Q: The target is a DUF4440 domain-containing protein from Gammaproteobacteria.

Target sequence: MSNLQDEKAIAEGFLIEMLEADETGDYELFTRHYEEKDLVNFSRAVFEDDIKHMNARNGKNLGYEYFGSLQCYRADDHDGCYRFVWKGLYEKREALITIGIHRKNDTWYVNTSIVH

Starting minibinder sequence: VDFEKYDDVLDGETRRLARELLEVAKTGDKAATEAAADRTIAAASRLDDKERDEEKKSRILQFWVDVIEFEGHDAGVYDRTVGSVQ

Computed backbone of the complex, before any changes:
């Protein structure tokens, strides 16, 4: 039995912010919990292009449903291997949303996110 | 990458589609690979919707994530990826 309820709540908070950022085009909101090293190739221009691609393929986000969590799924270069997975509900299709988080000096960061 | 470890929780259609995805990906045709991955993902989603066994649903989730990671990481098909996934 996993005891990841606190970590899940944190990751879900990050998910809500990142979905809002995607909808409004708010790069600063999207990136606020990433460390700089994880954003090296993720500029505002890349973020804006991602939004165009996701809108074309998935349509508008209508919500999400929790799907599950995975531990130690593919090695990360961070201490923790916490991944939480949701079904993203979109106008044109369902998509998987994954968010990886890690803790550093009592602060939680996002180290990876994927929307298919 | 192989998906054979999931054969005991996938139906025949989903196993066939996963096999086709691996073959199409070898051609380097990214549009065809994306389409094959989408069909595999959709089949897995339908299978998960019908499955009631919690352990089997967890295995199907792992399969679905493996397909998405293969698509983005190994086959180079676009998905929205930010940060480190390795």
């Amino acid at each position: 039995m996993s005891n990841l309820q606190d970590e899940k709540a944190i990751a879900e908070g990050f998910l809500i912010e990142m979905l809002e950022a995607d909808e409004t085009g708010d790069y600063e909101l999207f990136t606020r919990h990433y460390e700089e090293k994880d954003l090296v190739n993720f500029s505002r221009a890349v973020f804006e292009d991602d939004i165009k691609h996701m809108n074309a393929r998935n349509g508008k986000n209508l919500g999400y449903e929790y799907f599950g969590s995975l531990q130690c799924y593919r090695a990360d270069d961070h201490d923790g291997c916490y991944r939480f997975v949701w079904k993203g509900l979109y106008e044109k299709r369902e998509a998987l949303i994954t968010i990886g988080i890690h803790r550093k000096n009592d602060t939680w960061y996002v180290n990876t996110s994927i929307v298919h | 990458v192989d998906f054979e470890k999931y054969d005991d929780v996938l139906d025949g259609e989903t196993r066939r589609l996963a096999r086709e995805l691996l073959e199409v990906a070898k051609t380097g045709d990214k549009a065809a690979t994306e389409a094959a991955a989408d069909r595999t993902i959709a089949a897995a989603s339908r299978l998960d919707d019908k499955e009631r066994d919690e352990e089997k649903k967890s295995r199907i989730l792992q399969f679905w994530v493996d397909v998405i990671e293969f698509e983005g990481h190994d086959a180079g098909v676009y998905d929205r990826t930010v940060g480190s996934v390795q």

A: The structures and binding effects described here, however plausible, are computed predictions rather than measurements.

Q: The first step swaps the binder's Ser45 to Val and Glu69 to Asp. Ser45, in helix 2, hydrogen-bonds to target Glu94, while Glu69, in helix 3, grazes target Ile114. Is predicted binding gained or reduced?

A: Reduced, so the starting design remains the current lead. No reliable bound arrangement emerges, which leaves the cause unclear.

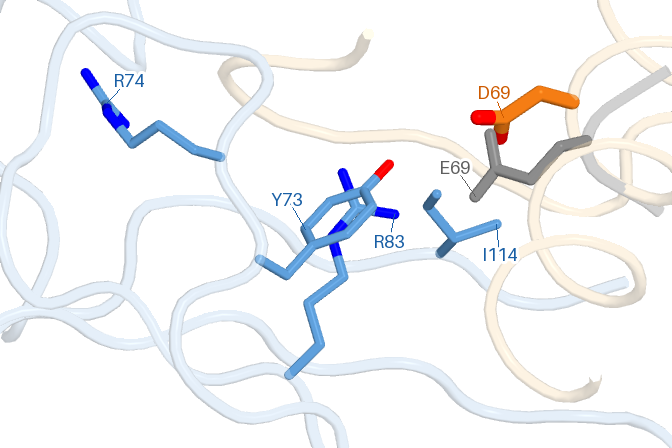
Glu69 to Asp near target Arg83 and Ile114, with the old side chain gray, the new one orange and target residues blue. Here and below, any dashes link polar atoms that lie close in one sampled model; only those that persist from model to model count as bonds in the text.

Q: Binder Asp48, in helix 2, rests against target Phe67 and forms a salt bridge with target Lys87. Is Asp48 to Ala predicted to strengthen or weaken binding?

A: Neither; predicted binding stays about the same, and the swap is dropped. Alanine still meets Phe67, and the binder shifts, bringing its Asp49 and Lys57 to that residue too. These contacts may offset the lost salt bridge.

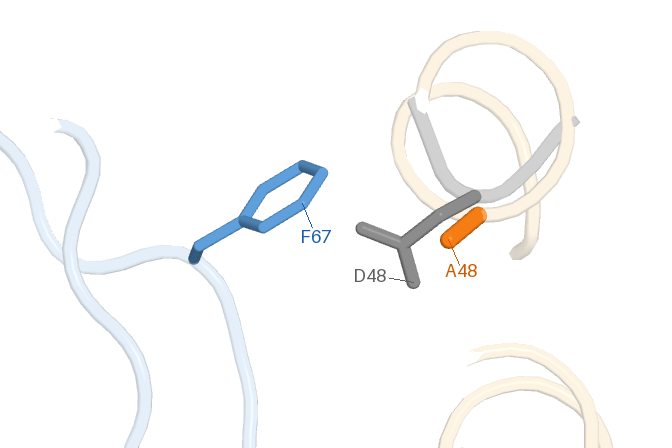
Asp48 to Ala beside target Phe67, with the old binder overlaid on the new pose.

Q: In helix 3, Leu61 contacts target Phe67, Gly68 and Val85, and Glu71 hydrogen-bonds to target His116. So if I introduce Leu61 to Ala and Glu71 to Arg, does predicted binding go down?

A: No, it holds steady, though neither swap is kept. Ala61 retains only Phe67, and Arg71 sits near the target's positive Arg57 and Arg93. Both look unfavorable, so these contacts don't explain the tolerance.

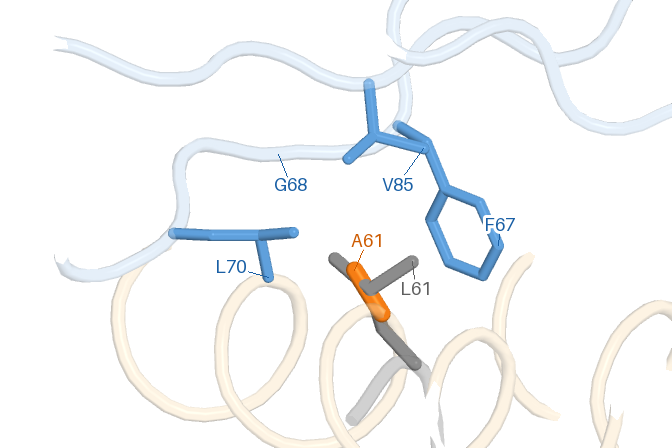
Leu61 to Ala among target Phe67, Gly68, Leu70 and Val85.

Q: The binder's own Val85, in its terminal loop, leans on target Ile114. True or false: Val85 to Gln is expected to favor binding.

A: False; predicted binding is essentially unaffected, and valine stays. Glutamine finds no lasting partner, suggesting that the original contact contributes little.

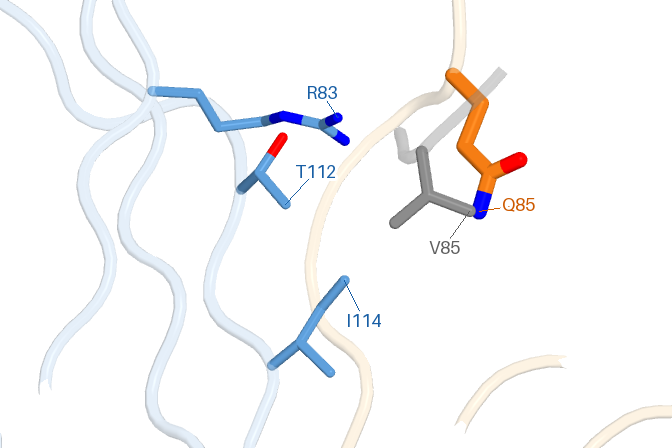
Val85 to Gln near target Arg83, Thr112 and Ile114.

Q: Asp79, in the same loop, only brushes target Arg57, Ile114, Val115 and His116. Is modelled binding gained or reduced with Asp79 to Val?

A: Gained, by a large margin, making this the current lead. Val79 settles against His116, and binder Glu71 gains a salt bridge with Arg57. A nonpolar side chain probably suits this target strand better than a carboxylate, which is costly to remove from water.

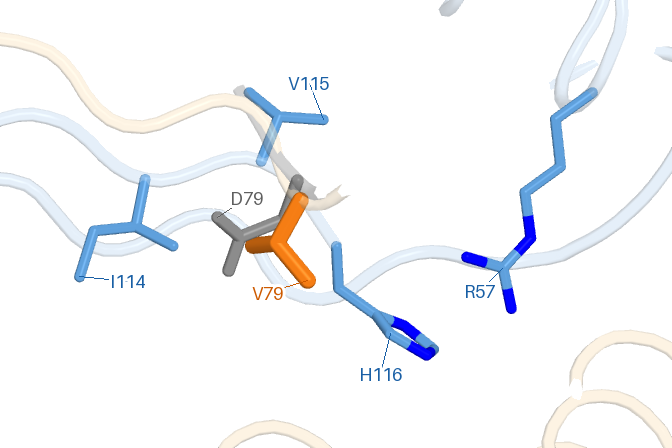
Asp79 to Val beside target Arg57, Ile114, Val115 and His116.

Q: Binder Glu71 now has that salt bridge and a hydrogen bond to target His116. Is Glu71 to Ile predicted to strengthen or weaken binding?

A: Predicted to strengthen it, and the swap is kept. Isoleucine lies against His116, while binder Tyr78 picks up target Arg57. Nonpolar cover for the histidine ring may be worth more than the polar bonds given up.

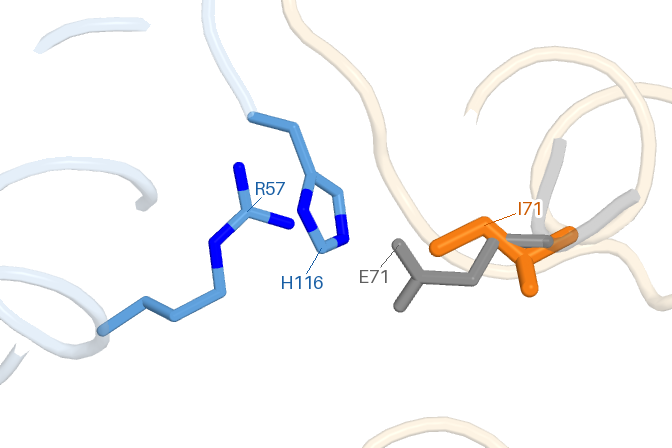
Glu71 to Ile with target Arg57 and His116.

Q: Loop residue Val82 nestles against target Phe30, Tyr34 and Phe42, and pairs its backbone with target Ser113. If I introduce Val82 to Arg, plus Ile71 to Gly beside target His116, does computed binding go down?

A: Yes, it drops sharply, and both are discarded. The binder shifts, Gly71 has no stable contact, and Arg82 merely skims target Asp38, Asn111 and Thr112. A long, charged side chain probably fits the aromatic patch poorly, but glycine could also loosen helix 3.

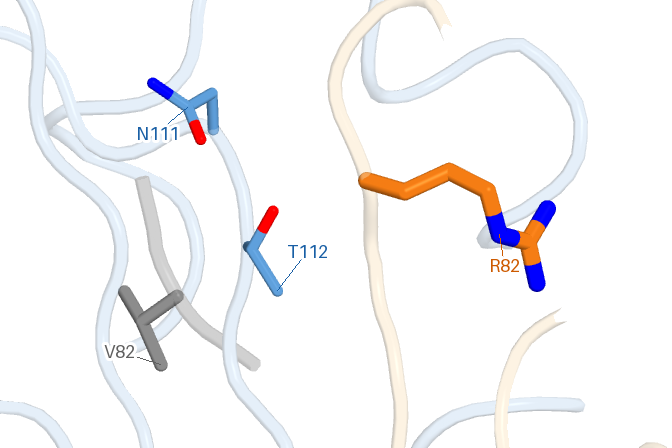
Val82 to Arg near target Asn111 and Thr112, with the old binder overlaid on the new pose.

Q: Ile60, in helix 3, grazes target Phe67. Loop residue Arg80 forms a salt bridge with target Asp22, contacts Phe30, Asp50 and Met54 there, and pairs its backbone with target Val115. True or false: Ile60 to Tyr with Arg80 to Val is predicted to favor binding.

A: False; the pair is predicted to disfavor it heavily and is dropped. The binder moves, Tyr60 finds no steady partner, and Val80 keeps only Phe30 and Asp50. Weaker anchoring of the loop may be responsible, though neither swap is isolated.

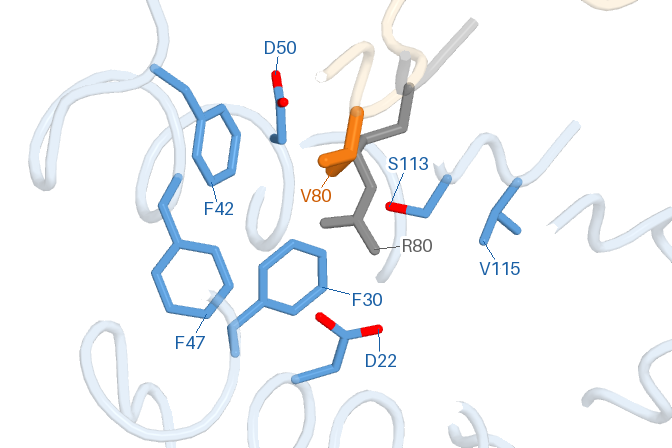
Arg80 to Val among target Asp22, Phe30, Asp50 and Val115.

Q: Trp64, in helix 3, touches target Phe67, Lys87 and Leu96. Is predicted binding gained or reduced with Trp64 to Met?

A: Gained, and Met64 joins the current lead. It keeps Phe67, while binder Gln62, Val65 and Glu69 gain contacts with target Leu70, Thr98 and Arg83, respectively. The slimmer, flexible side chain may let the helix sit better on the target's strands.

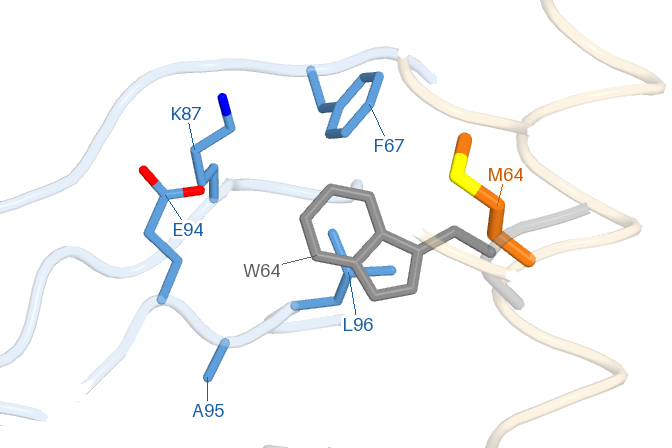
Trp64 to Met beside target Phe67, Lys87 and Leu96.

Q: Binder Asp48 touches target Phe67, and binder Arg80 still holds target Asp22, Phe30, Asp50, Met54 and Val115. Is Asp48 to Ala with Arg80 to Pro predicted to strengthen or weaken binding?

A: Predicted to strengthen it, and both carry forward. Ala48 keeps Phe67, while Pro80 meets target Asp50, His53 and Met54 and preserves the backbone bond to Val115. The Asp22 salt bridge therefore looks dispensable. Proline may hold a loop shape that valine does not, though Ala48, neutral in the starting design, could contribute here.

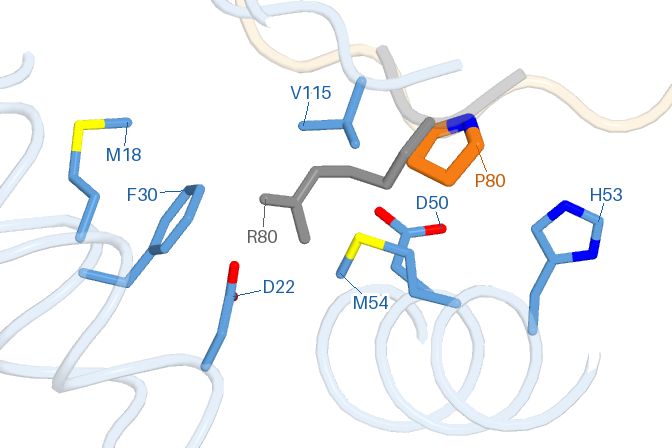
Arg80 to Pro among target Asp22, Asp50, His53, Met54 and Val115.

Q: Asp38, in helix 2, forms salt bridges with target Arg57 and Arg93 and hydrogen-bonds to target His116. Loop residue Gly83 brushes target Tyr34, Asp38, Asn111 and Thr112. If I swap binder Asp38 to Phe and Gly83 to Val, does modelled binding go down?

A: Yes, steeply, so the current lead stands. Phe38 touches Arg93 and His116 but cannot form salt bridges, and Val83 makes only glancing contacts. Lost charge pairing, lost glycine flexibility or both could account for it.

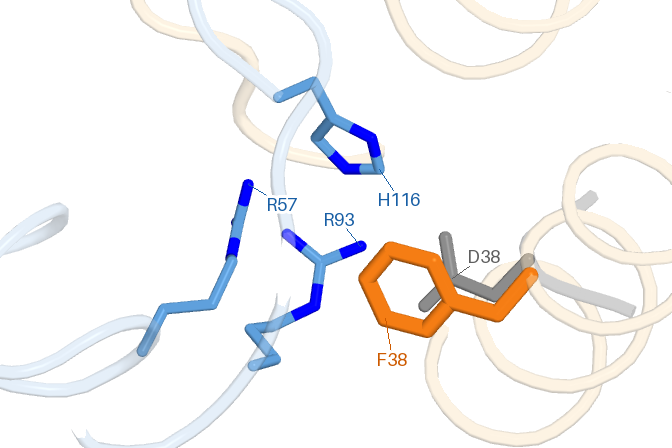
Binder Asp38 to Phe with target Arg57, Arg93 and His116.

Q: Ile41, in helix 2, lightly touches target Leu96 and His116. True or false: Ile41 to Lys is expected to favor binding.

A: False; predicted binding hardly changes, and isoleucine stays. Lysine hydrogen-bonds to His116 but approaches the positive target Arg57, so the effects may cancel.

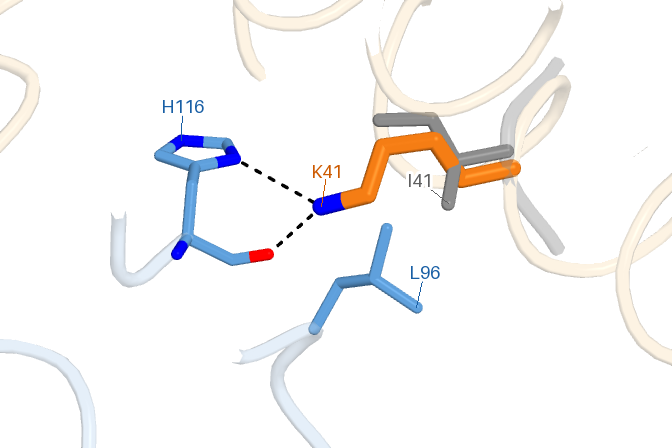
Ile41 to Lys near target Leu96 and His116.

Q: Binder Ser84, in the loop, hydrogen-bonds to target Asp38 and, through its backbone, to target Asn111 and Thr112. Is computed binding gained or reduced with Ser84 to His?

A: Neither; it's about unchanged, and serine stays. Histidine loses the Asp38 bond but keeps the backbone bonds, which probably matter more.

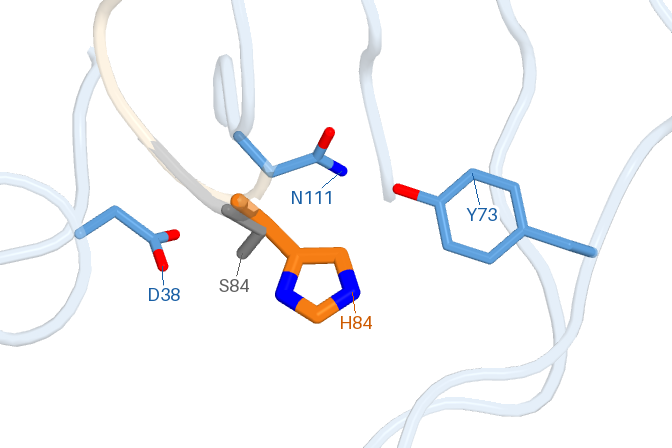
Ser84 to His near target Asp38, Tyr73 and Asn111.

Q: Binder Ile71 rests on target His116. Is Ile71 to Leu predicted to strengthen or weaken binding?

A: Neither; predicted binding is similar, so isoleucine remains. Leucine covers the same histidine, although binder Val79 loses touch with it. Either branched nonpolar shape seems to serve.

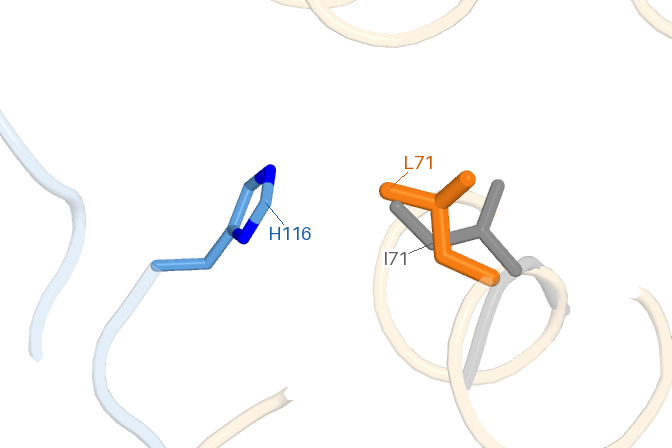
Ile71 to Leu beside target His116.

Q: Binder Val82 still contacts target Phe30, Tyr34, Phe42 and Ser113. So if I introduce Val82 to Pro, does predicted binding go down?

A: Yes, it drops, and valine is retained. Proline keeps Tyr34 and Phe42 but loses Phe30 and the backbone bond to Ser113. It has no amide hydrogen to donate, which likely disrupts pairing with the target strand.

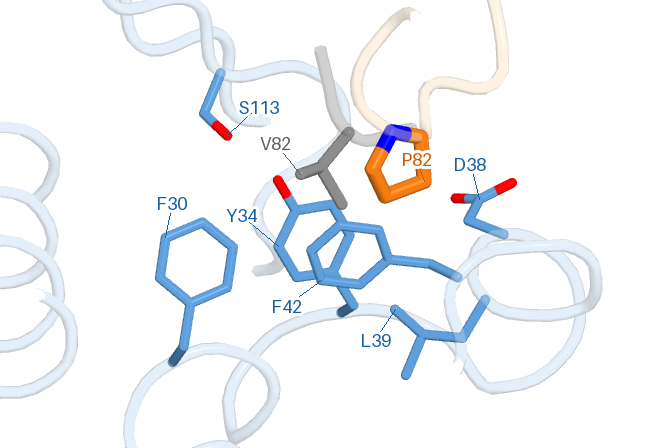
Val82 to Pro among target Phe30, Tyr34, Phe42 and Ser113.

Q: Gln86, at the binder's tip, lies against target Tyr73. True or false: Gln86 to Met is expected to favor binding.

A: False; modelled binding is about the same, and the swap is left out. Methionine only skims target Tyr73 and Arg83, suggesting that the tip adds little.

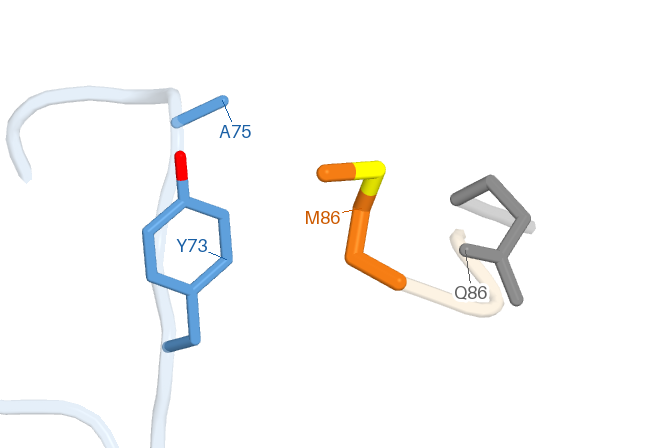
Gln86 to Met near target Tyr73 and Ala75.

Q: Gln62, in helix 3, hydrogen-bonds to target Arg83. Is predicted binding gained or reduced with Gln62 to Leu?

A: Neither, so this step leaves the current lead in place. Leucine trades the hydrogen bond for nonpolar contact with target Leu70, apparently an even exchange.

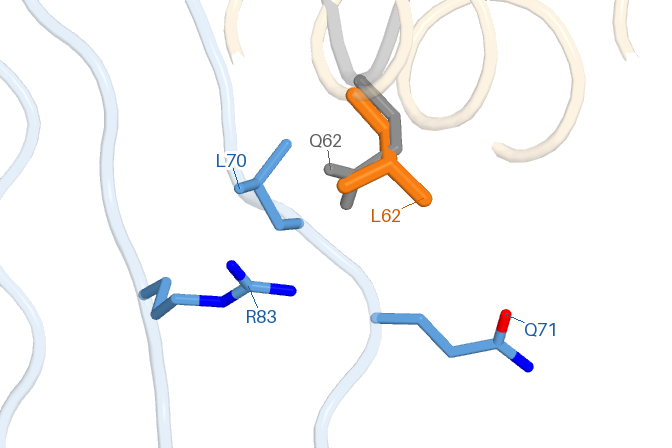
Gln62 to Leu beside target Leu70, Gln71 and Arg83.

Q: Which design ranks best overall?

A: The one carrying Asp48 to Ala, Trp64 to Met, Glu71 to Ile, Asp79 to Val and Arg80 to Pro. It is predicted to bind far better than the start, with a confidently modelled interface.

Its sequence: VDFEKYDDVLDGETRRLARELLEVAKTGDKAATEAAADRTIAAASRLADKERDEEKKSRILQFMVDVIEFIGHDAGVYVPTVGSVQ

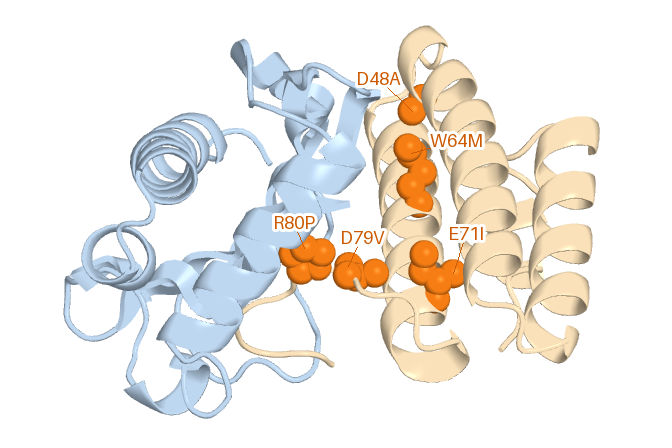
The final complex, with the target pale blue, the binder pale orange and side chains that differ from the start as orange spheres.

Q: What does this target want from a binder?

A: The predictions favor a loop whose backbone, at positions 80, 82 and 84, pairs with target Val115, Ser113 and Asn111. Proline suits position 80, and valine at 82 suits the target's aromatic patch. They also favor branched nonpolar side chains at 71 and 79 around target His116, and methionine over tryptophan at 64, against target Phe67. An acidic residue at binder position 38, facing target Arg57 and Arg93, probably helps.

They argue against aspartate at 79 and proline at 82. Arg82, Val80, Gly71, Phe38 and Val83 also look risky in the binder, as may Val45, Tyr60 and Asp69, but each appears only in a paired swap, so its individual cost is uncertain.